# Tuning a nanobody against a YlxR domain-containing protein

The target is a YlxR domain-containing protein: MKLHQQRTCIGCRTVTSKNELLRWVLTDGAPLKVVSLDLGGSAFGRGTWTHATQKCVRQAVQRKAFARTFRSAVDDSQVAQEFTAYEDRLAASQQSGKHDESGSEI

The starting nanobody, numbered sequentially along its chain: QWQLVESGGGLVQAGGSLRLSCTASGFTLGNFGVGWYRQTAGNEREWVAFITPSDRTNYADSVKGRFTISRDNAKNTVYLQMNSLKPEDTAVYYCATEPPGTGTPASWGQGTPVTVSS

The two are predicted to dock like this:
């Protein structure tokens, strides 16, 4: 992964460093592929990006930005919930000293 | 170029108050989770408080009800309001950002010392 690469946040349309952004990808689902948060940055396929803020995540959903940037109909109904879960884990993990998270796939 | 600078530390009597500031330069602090940490001589750094980009907060049990973390994005600054200070709160206080997608703080400042006298 190259340092200082830039991406557009699809919520606010601002170009910024990838290091400031969350990556979202499509995963399997029915009838539509599901927009999912990719914290490890390793998921296959096209990614899209938002700032890690409620405002930008909400705007991306409200403005149908995921469908536009993925160029297909998508299920973005879980995006807000996934972002909330992300922030909950972030706030809670500060005391744990946990440094080896097993987020790997099987 | 990315820097965090802590300020606002000093000497204060027990029961007093201080407000610490963590100001970022070179990047937008409002896009990051930010934590306050403290360290006494010979010990590991201890987490104190954390604020998310959506202003969700969490605190160590030892400071709940006495300390408040907040942010002012117009000033690119995160604050730690410390009330009802105790001698046990004496430490060097540091802020650090947490980049999206990780649980590890990105960088540390030099710290701001706080001394609470009895």
């Amino acid at each position: 992964m190259k340092l200082h690469q830039q991406r557009t946040c699809i919520g606010c349309r601002t170009v910024t460093s990838k290091n400031e952004l969350l990556r979202w990808v499509l995963t399997d689902g029915a009838p539509l592929k599901v927009v999912s948060l990719d914290l490890g940055g390793s998921a296959f396929g096209r990614g899209t990006w938002t700032h890690a803020t409620q405002k930008c995540v909400r705007q991306a959903v409200q403005r149908k930005a995921f469908a536009r940037t993925f160029r297909s109909a998508v299920d973005d109904s879980q995006v807000a919930q996934e972002f909330t879960a992300y922030e909950d884990r972030l706030a809670a993990s500060q005391q744990s000293g946990k440094h080896d998270e097993s987020g790997s796939e099987i | 170029q990315w820097q965090l600078v802590e300020s606002g530390g000093g000497l204060v009597q027990a029961g007093g108050s201080l407000r610490l500031s963590c100001t970022a330069s070179g990047f937008t602090l409002g896009n990051f989770g930010v934590g306050w940490y403290r360290q006494t001589a010979g010990n590991e750094r201890e987490w104190v408080a954390f604020i998310t980009p959506s202003d969700r907060t969490n605190y160590a049990d030892s400071v709940k009800g006495r300390f408040t973390i907040s942010r002012d994005n117009a000033k690119n600054t995160v604050y730690l309001q410390m009330n009802s200070l105790k001698p046990e709160d004496t430490a060097v206080y540091y802020c650090a950002t947490e980049p999206p997608g990780t649980g590890t703080p990105a960088s540390w400042g030099q710290g701001t010392p706080v001394t609470v006298s009895s």

Every structure and binding effect described here is a computational prediction, not a measurement.

## 1. S54A

Binder Ser54, in CDR2, hydrogen-bonds to target Glu87 and the backbone of target Gln54. Is predicted binding worse or better with S54A?

Worse, so the starting design remains the parent. No reliable pose emerges, but the missing hydroxyl is a likely cause.

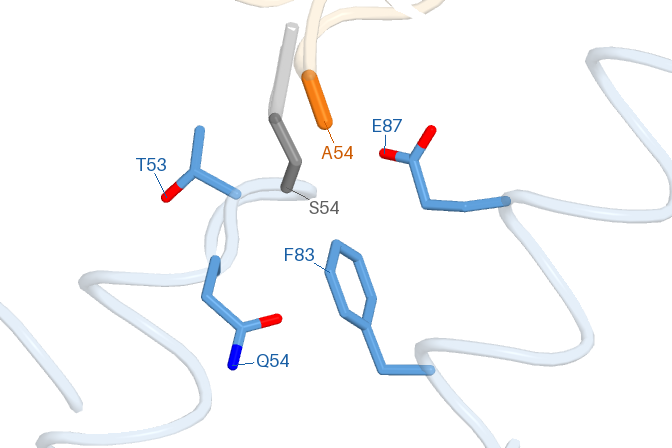
S54A, with the old side chain gray, the new one orange, and target residues including Gln54 and Glu87 blue. Throughout, dashed lines are the polar contacts of just the one model drawn; the text follows the consensus of the predictions, so the two can differ.

## 2. P53Y

Binder Pro53, also in CDR2, rests against target Ala52 and Thr53. What would you expect P53Y to do to binding, if anything?

Weaken it, by prediction. The pose is uncertain, though tyrosine may be too bulky here.

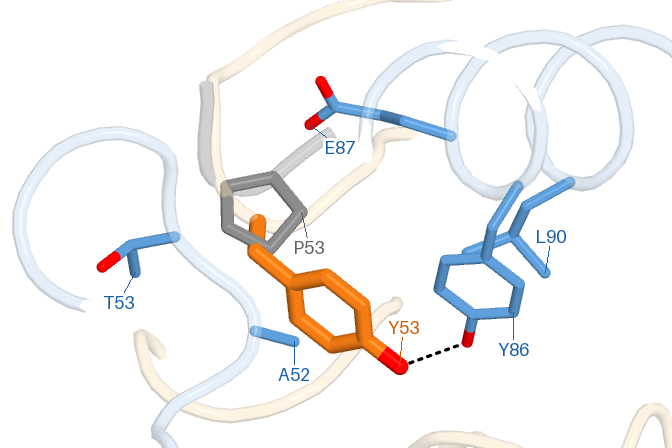
P53Y beside target Ala52, Thr53 and Tyr86.

## 3. P53V

P53V replaces the same proline, next to target Ala52 and Thr53, with valine. Is it worth keeping?

No, computed binding declines, with no dependable pose. Valine is close to proline in size, so the ring's hold on the backbone may matter too.

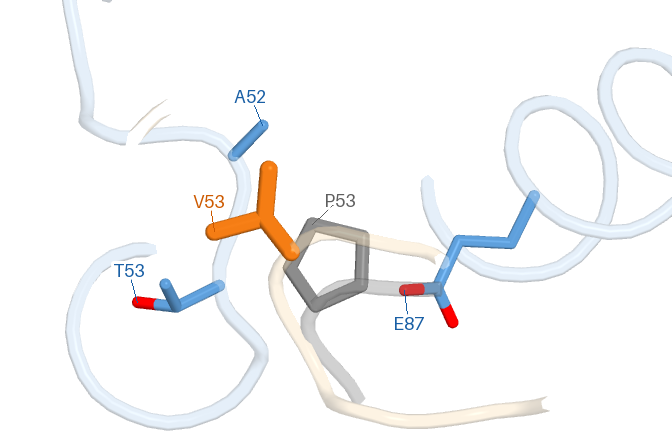
P53V beside target Ala52, Thr53 and Glu87.

## 4. G101R

Binder Gly101, in CDR3, only grazes target Leu22, Leu39 and Tyr86. Is modelled binding worse or better with G101R?

Far better, and this design becomes the parent. Arginine hydrogen-bonds to the target backbone at Lys18 and Leu21 and lies against target Leu22 and Trp49. Its polar tip and long stem probably suit this mixed surface. The pose shifts, pairing the backbones of binder Thr102 and target Leu39, although binder Glu98 loses its bond to target Gln94.

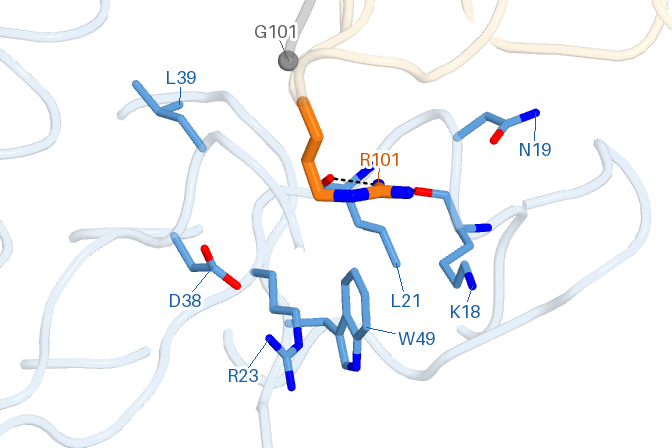
G101R among target Lys18, Leu21, Leu39 and Trp49.

## 5. P53R

Binder Pro53 now just brushes target Ala52, Thr53 and Glu87. How would you expect P53R to affect binding?

The prediction is much weaker binding, without a trustworthy pose. Any attraction to target Glu87 may be outweighed by crowding or a changed loop shape.

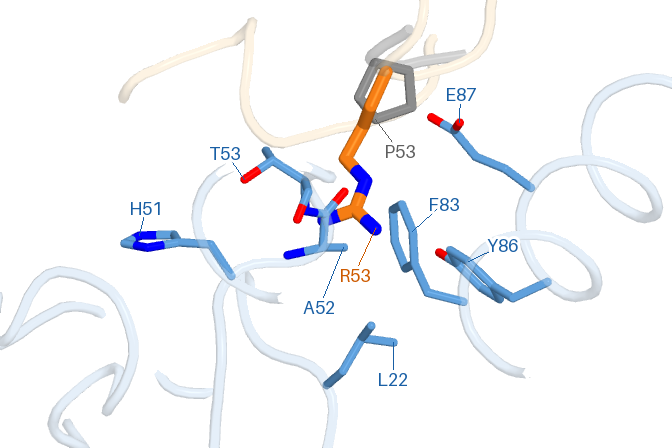
P53R laid onto the parent's pose, near target Ala52, Thr53 and Glu87.

## 6. R101A

Binder Arg101 bonds to the target backbone and leans on target Leu22 and Trp49. Would R101A be worth adopting?

No, predicted binding declines, so arginine stays. Alanine makes no lasting target contact, presumably for lack of reach, and the pose shifts.

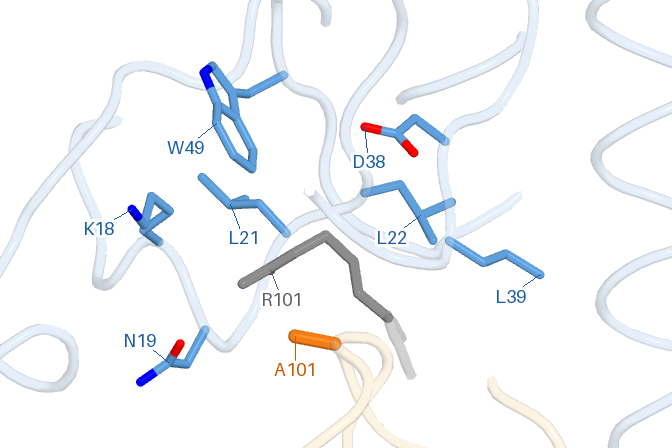
R101A near target Lys18, Leu21, Leu22 and Trp49.

## 7. P99G

Binder Pro99, in CDR3, makes only faint contact with target Tyr86. Is computed binding worse or better with P99G?

Better, and the mutation joins the parent. In a shifted pose, the glycine backbone hydrogen-bonds to target Tyr86. Removing the ring frees the backbone and restores its NH group, either of which could allow this bond.

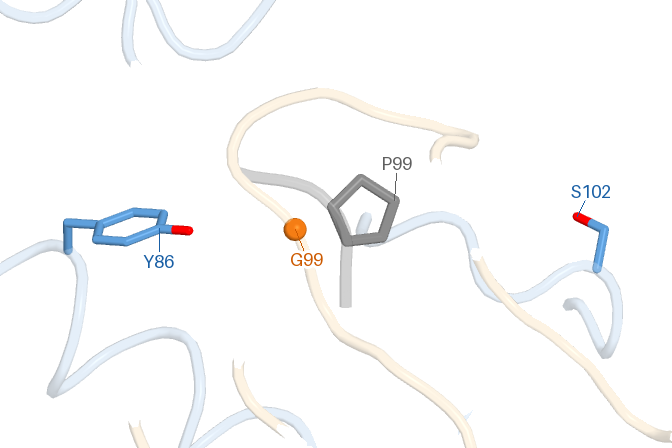
P99G near target Tyr86 and Ser102.

## 8. E98S

In this parent, binder Glu98 in CDR3 hydrogen-bonds to target Gln94 and forms a salt bridge with target Lys98. What might E98S do to binding?

It is predicted to strengthen it, and is carried forward. Serine gives up the salt bridge but keeps the hydrogen bond, while binder Trp2 and Pro100 gain contact with target Asn19. A smaller polar residue may let the loop settle better.

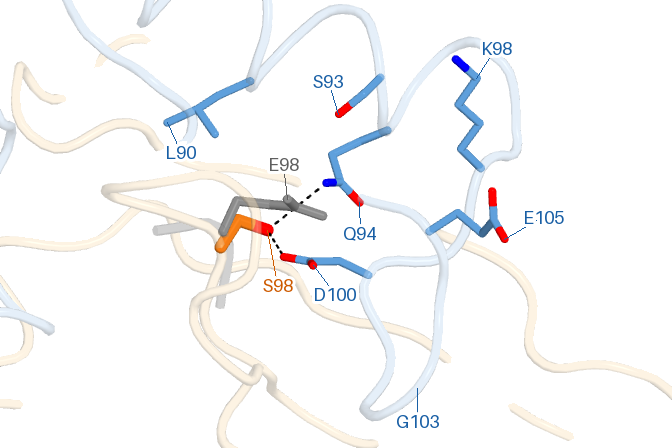
E98S near target Leu90, Gln94 and Lys98.

## 9. S98L

Binder Ser98 hydrogen-bonds to target Gln94. If S98L were adopted, would it be worth keeping?

No, modelled binding falls sharply. Leucine touches target Leu90 and Gln94, but its side chain cannot hydrogen-bond. Binder Arg101 also loses its bonds to the target backbone, suggesting that the disturbance spreads along CDR3.

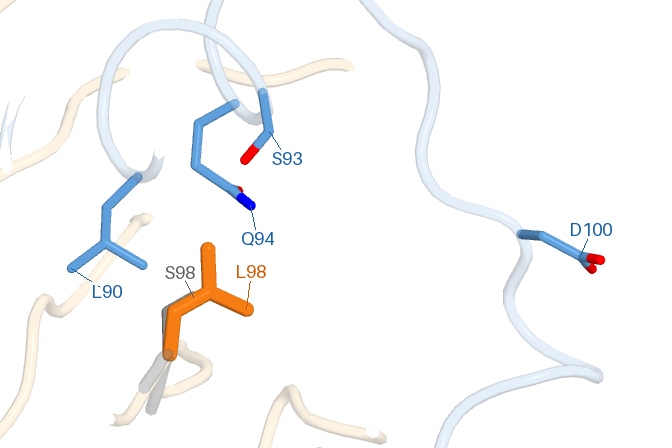
S98L beside target Leu90 and Gln94.

## 10. P53I

Binder Pro53 lightly touches target Ala52, Thr53, Glu87 and Leu90. Is predicted binding worse or better with P53I?

Far worse. No pose is reliable enough to show why, but branched isoleucine may disrupt a turn that proline supports.

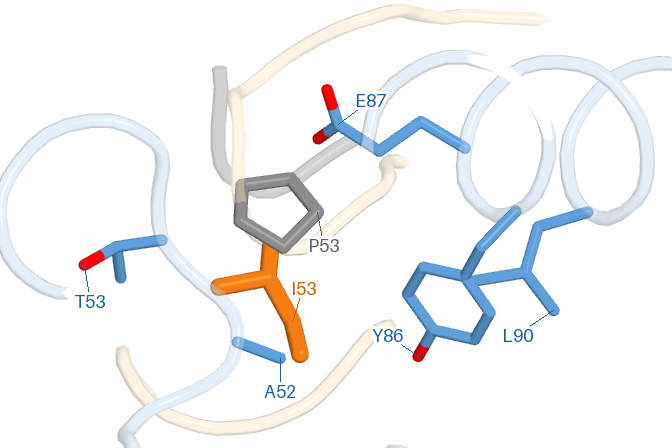
P53I near target Ala52, Thr53, Glu87 and Leu90.

## 11. F50M

Binder Phe50, in CDR2, lies against target Leu90, Ala91 and Gln94. What would you expect F50M to do to binding, if anything?

Next to nothing is predicted, and the parent stays. Methionine retains only the contact with target Leu90, which binder Thr52 now also meets, perhaps compensating.

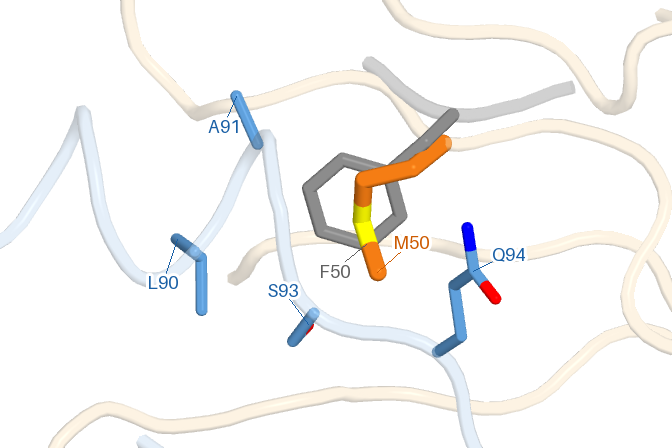
F50M beside target Leu90, Ala91 and Gln94.

## 12. F50G

F50G removes that same side chain from its place against target Leu90, Ala91 and Gln94. Is it worth adopting?

Not especially: computed binding barely changes, so phenylalanine stays. Glycine hardly reaches target Gln94, but the backbones of binder Val34 and Ile51 now hydrogen-bond to that residue, which may offset the lost packing.

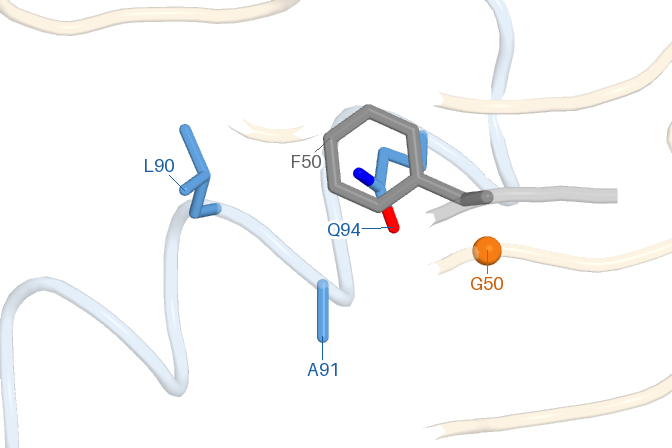
F50G beside target Leu90, Ala91 and Gln94.

## 13. P53H

Binder Pro53 still skims target Ala52, Thr53, Glu87 and Leu90. Is modelled binding worse or better with P53H?

Far worse, and the pose is uncertain. Since proline makes so little contact, its value probably lies in its compact, rigid shape.

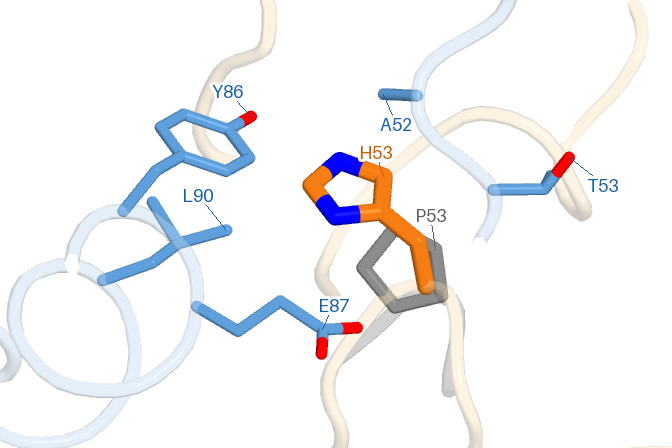
P53H near target Ala52, Thr53, Glu87 and Leu90.

## 14. S54G

Binder Ser54 hydrogen-bonds to target Glu87 through both side chain and backbone. How would you expect S54G to affect binding?

It is predicted to weaken it greatly. The backbone bond survives, but the hydroxyl is gone and binder Thr52 no longer packs against target Glu87. As with alanine, the lost hydroxyl is the likely cause.

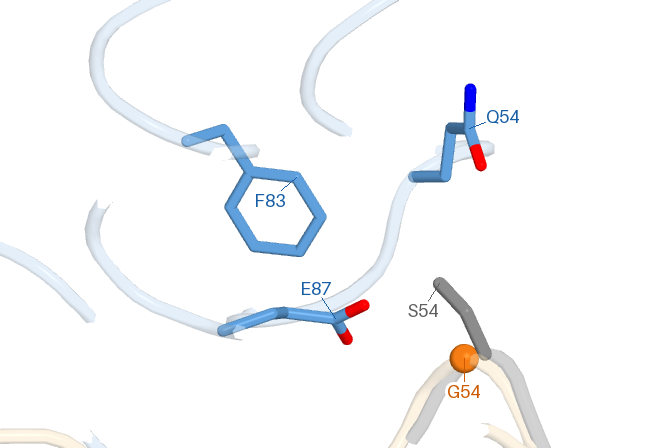
S54G near target Gln54, Phe83 and Glu87.

## 15. T104E

Binder Thr104, in CDR3, rests on target Asn19. Would T104E be worth keeping?

No, predicted binding declines. Glutamate contacts target Met1 instead, and the backbone bond between binder Thr102 and target Leu39 disappears. The longer, charged side chain may pull the loop out of place.

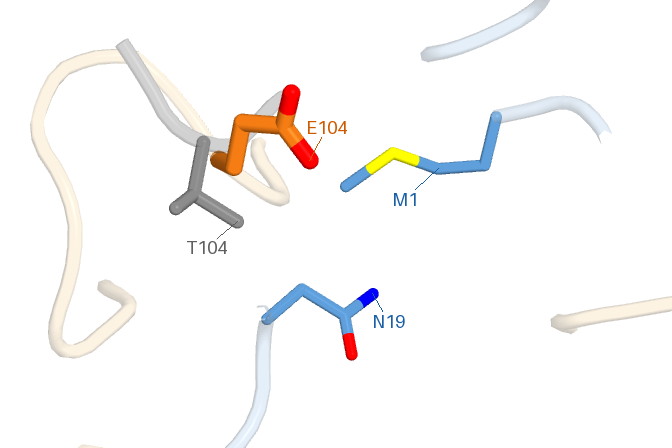
T104E near target Met1 and Asn19.

## 16. R101E

Binder Arg101 bonds to the backbone of target Lys18 and Leu21 and touches target Leu22 and Trp49. Is computed binding worse or better with R101E?

Worse, so the parent stands. Glutamate only rests against target Asn19, and binder Thr102 loses its backbone bond. The likely reason is that a carboxylate cannot donate hydrogen bonds to backbone carbonyls as arginine can.

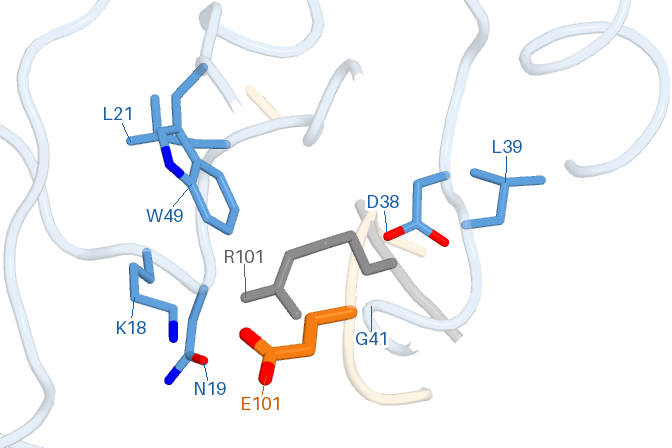
R101E near target Lys18, Asn19, Leu21 and Trp49.

## What this target wants from a binder

The best design carries G101R, P99G and E98S, and is predicted to bind far better than the start: QWQLVESGGGLVQAGGSLRLSCTASGFTLGNFGVGWYRQTAGNEREWVAFITPSDRTNYADSVKGRFTISRDNAKNTVYLQMNSLKPEDTAVYYCATSGPRTGTPASWGQGTPVTVSS

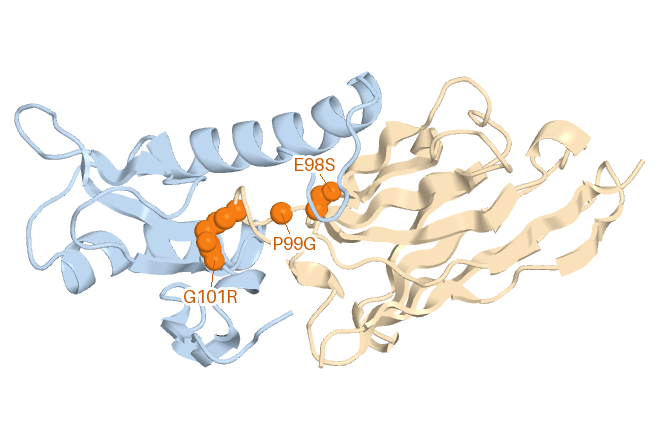
The final complex, with the target pale blue, the binder pale orange and the side chains that differ from the start as orange spheres.

In the binder's CDR3, the predictions favor arginine at 101, a long hydrogen-bond donor that reaches the target backbone at Lys18 and Leu21. They also favor glycine at 99 near target Tyr86, a small polar serine at 98 facing target Gln94, and threonine over glutamate at 104.

In CDR2, they favor proline at 53, apparently for its shape, and the hydroxyl of Ser54 facing target Glu87. Binder position 50 is tolerant, accepting methionine or glycine. Binder Asn31, Phe32, Tyr37, Trp47, Thr52, Arg56 and Pro100 also line the modelled interface, but no mutation tests them.

The predictions argue against replacing Pro53, stripping the hydroxyl from Ser54, placing leucine at 98, or making position 101 short or acidic.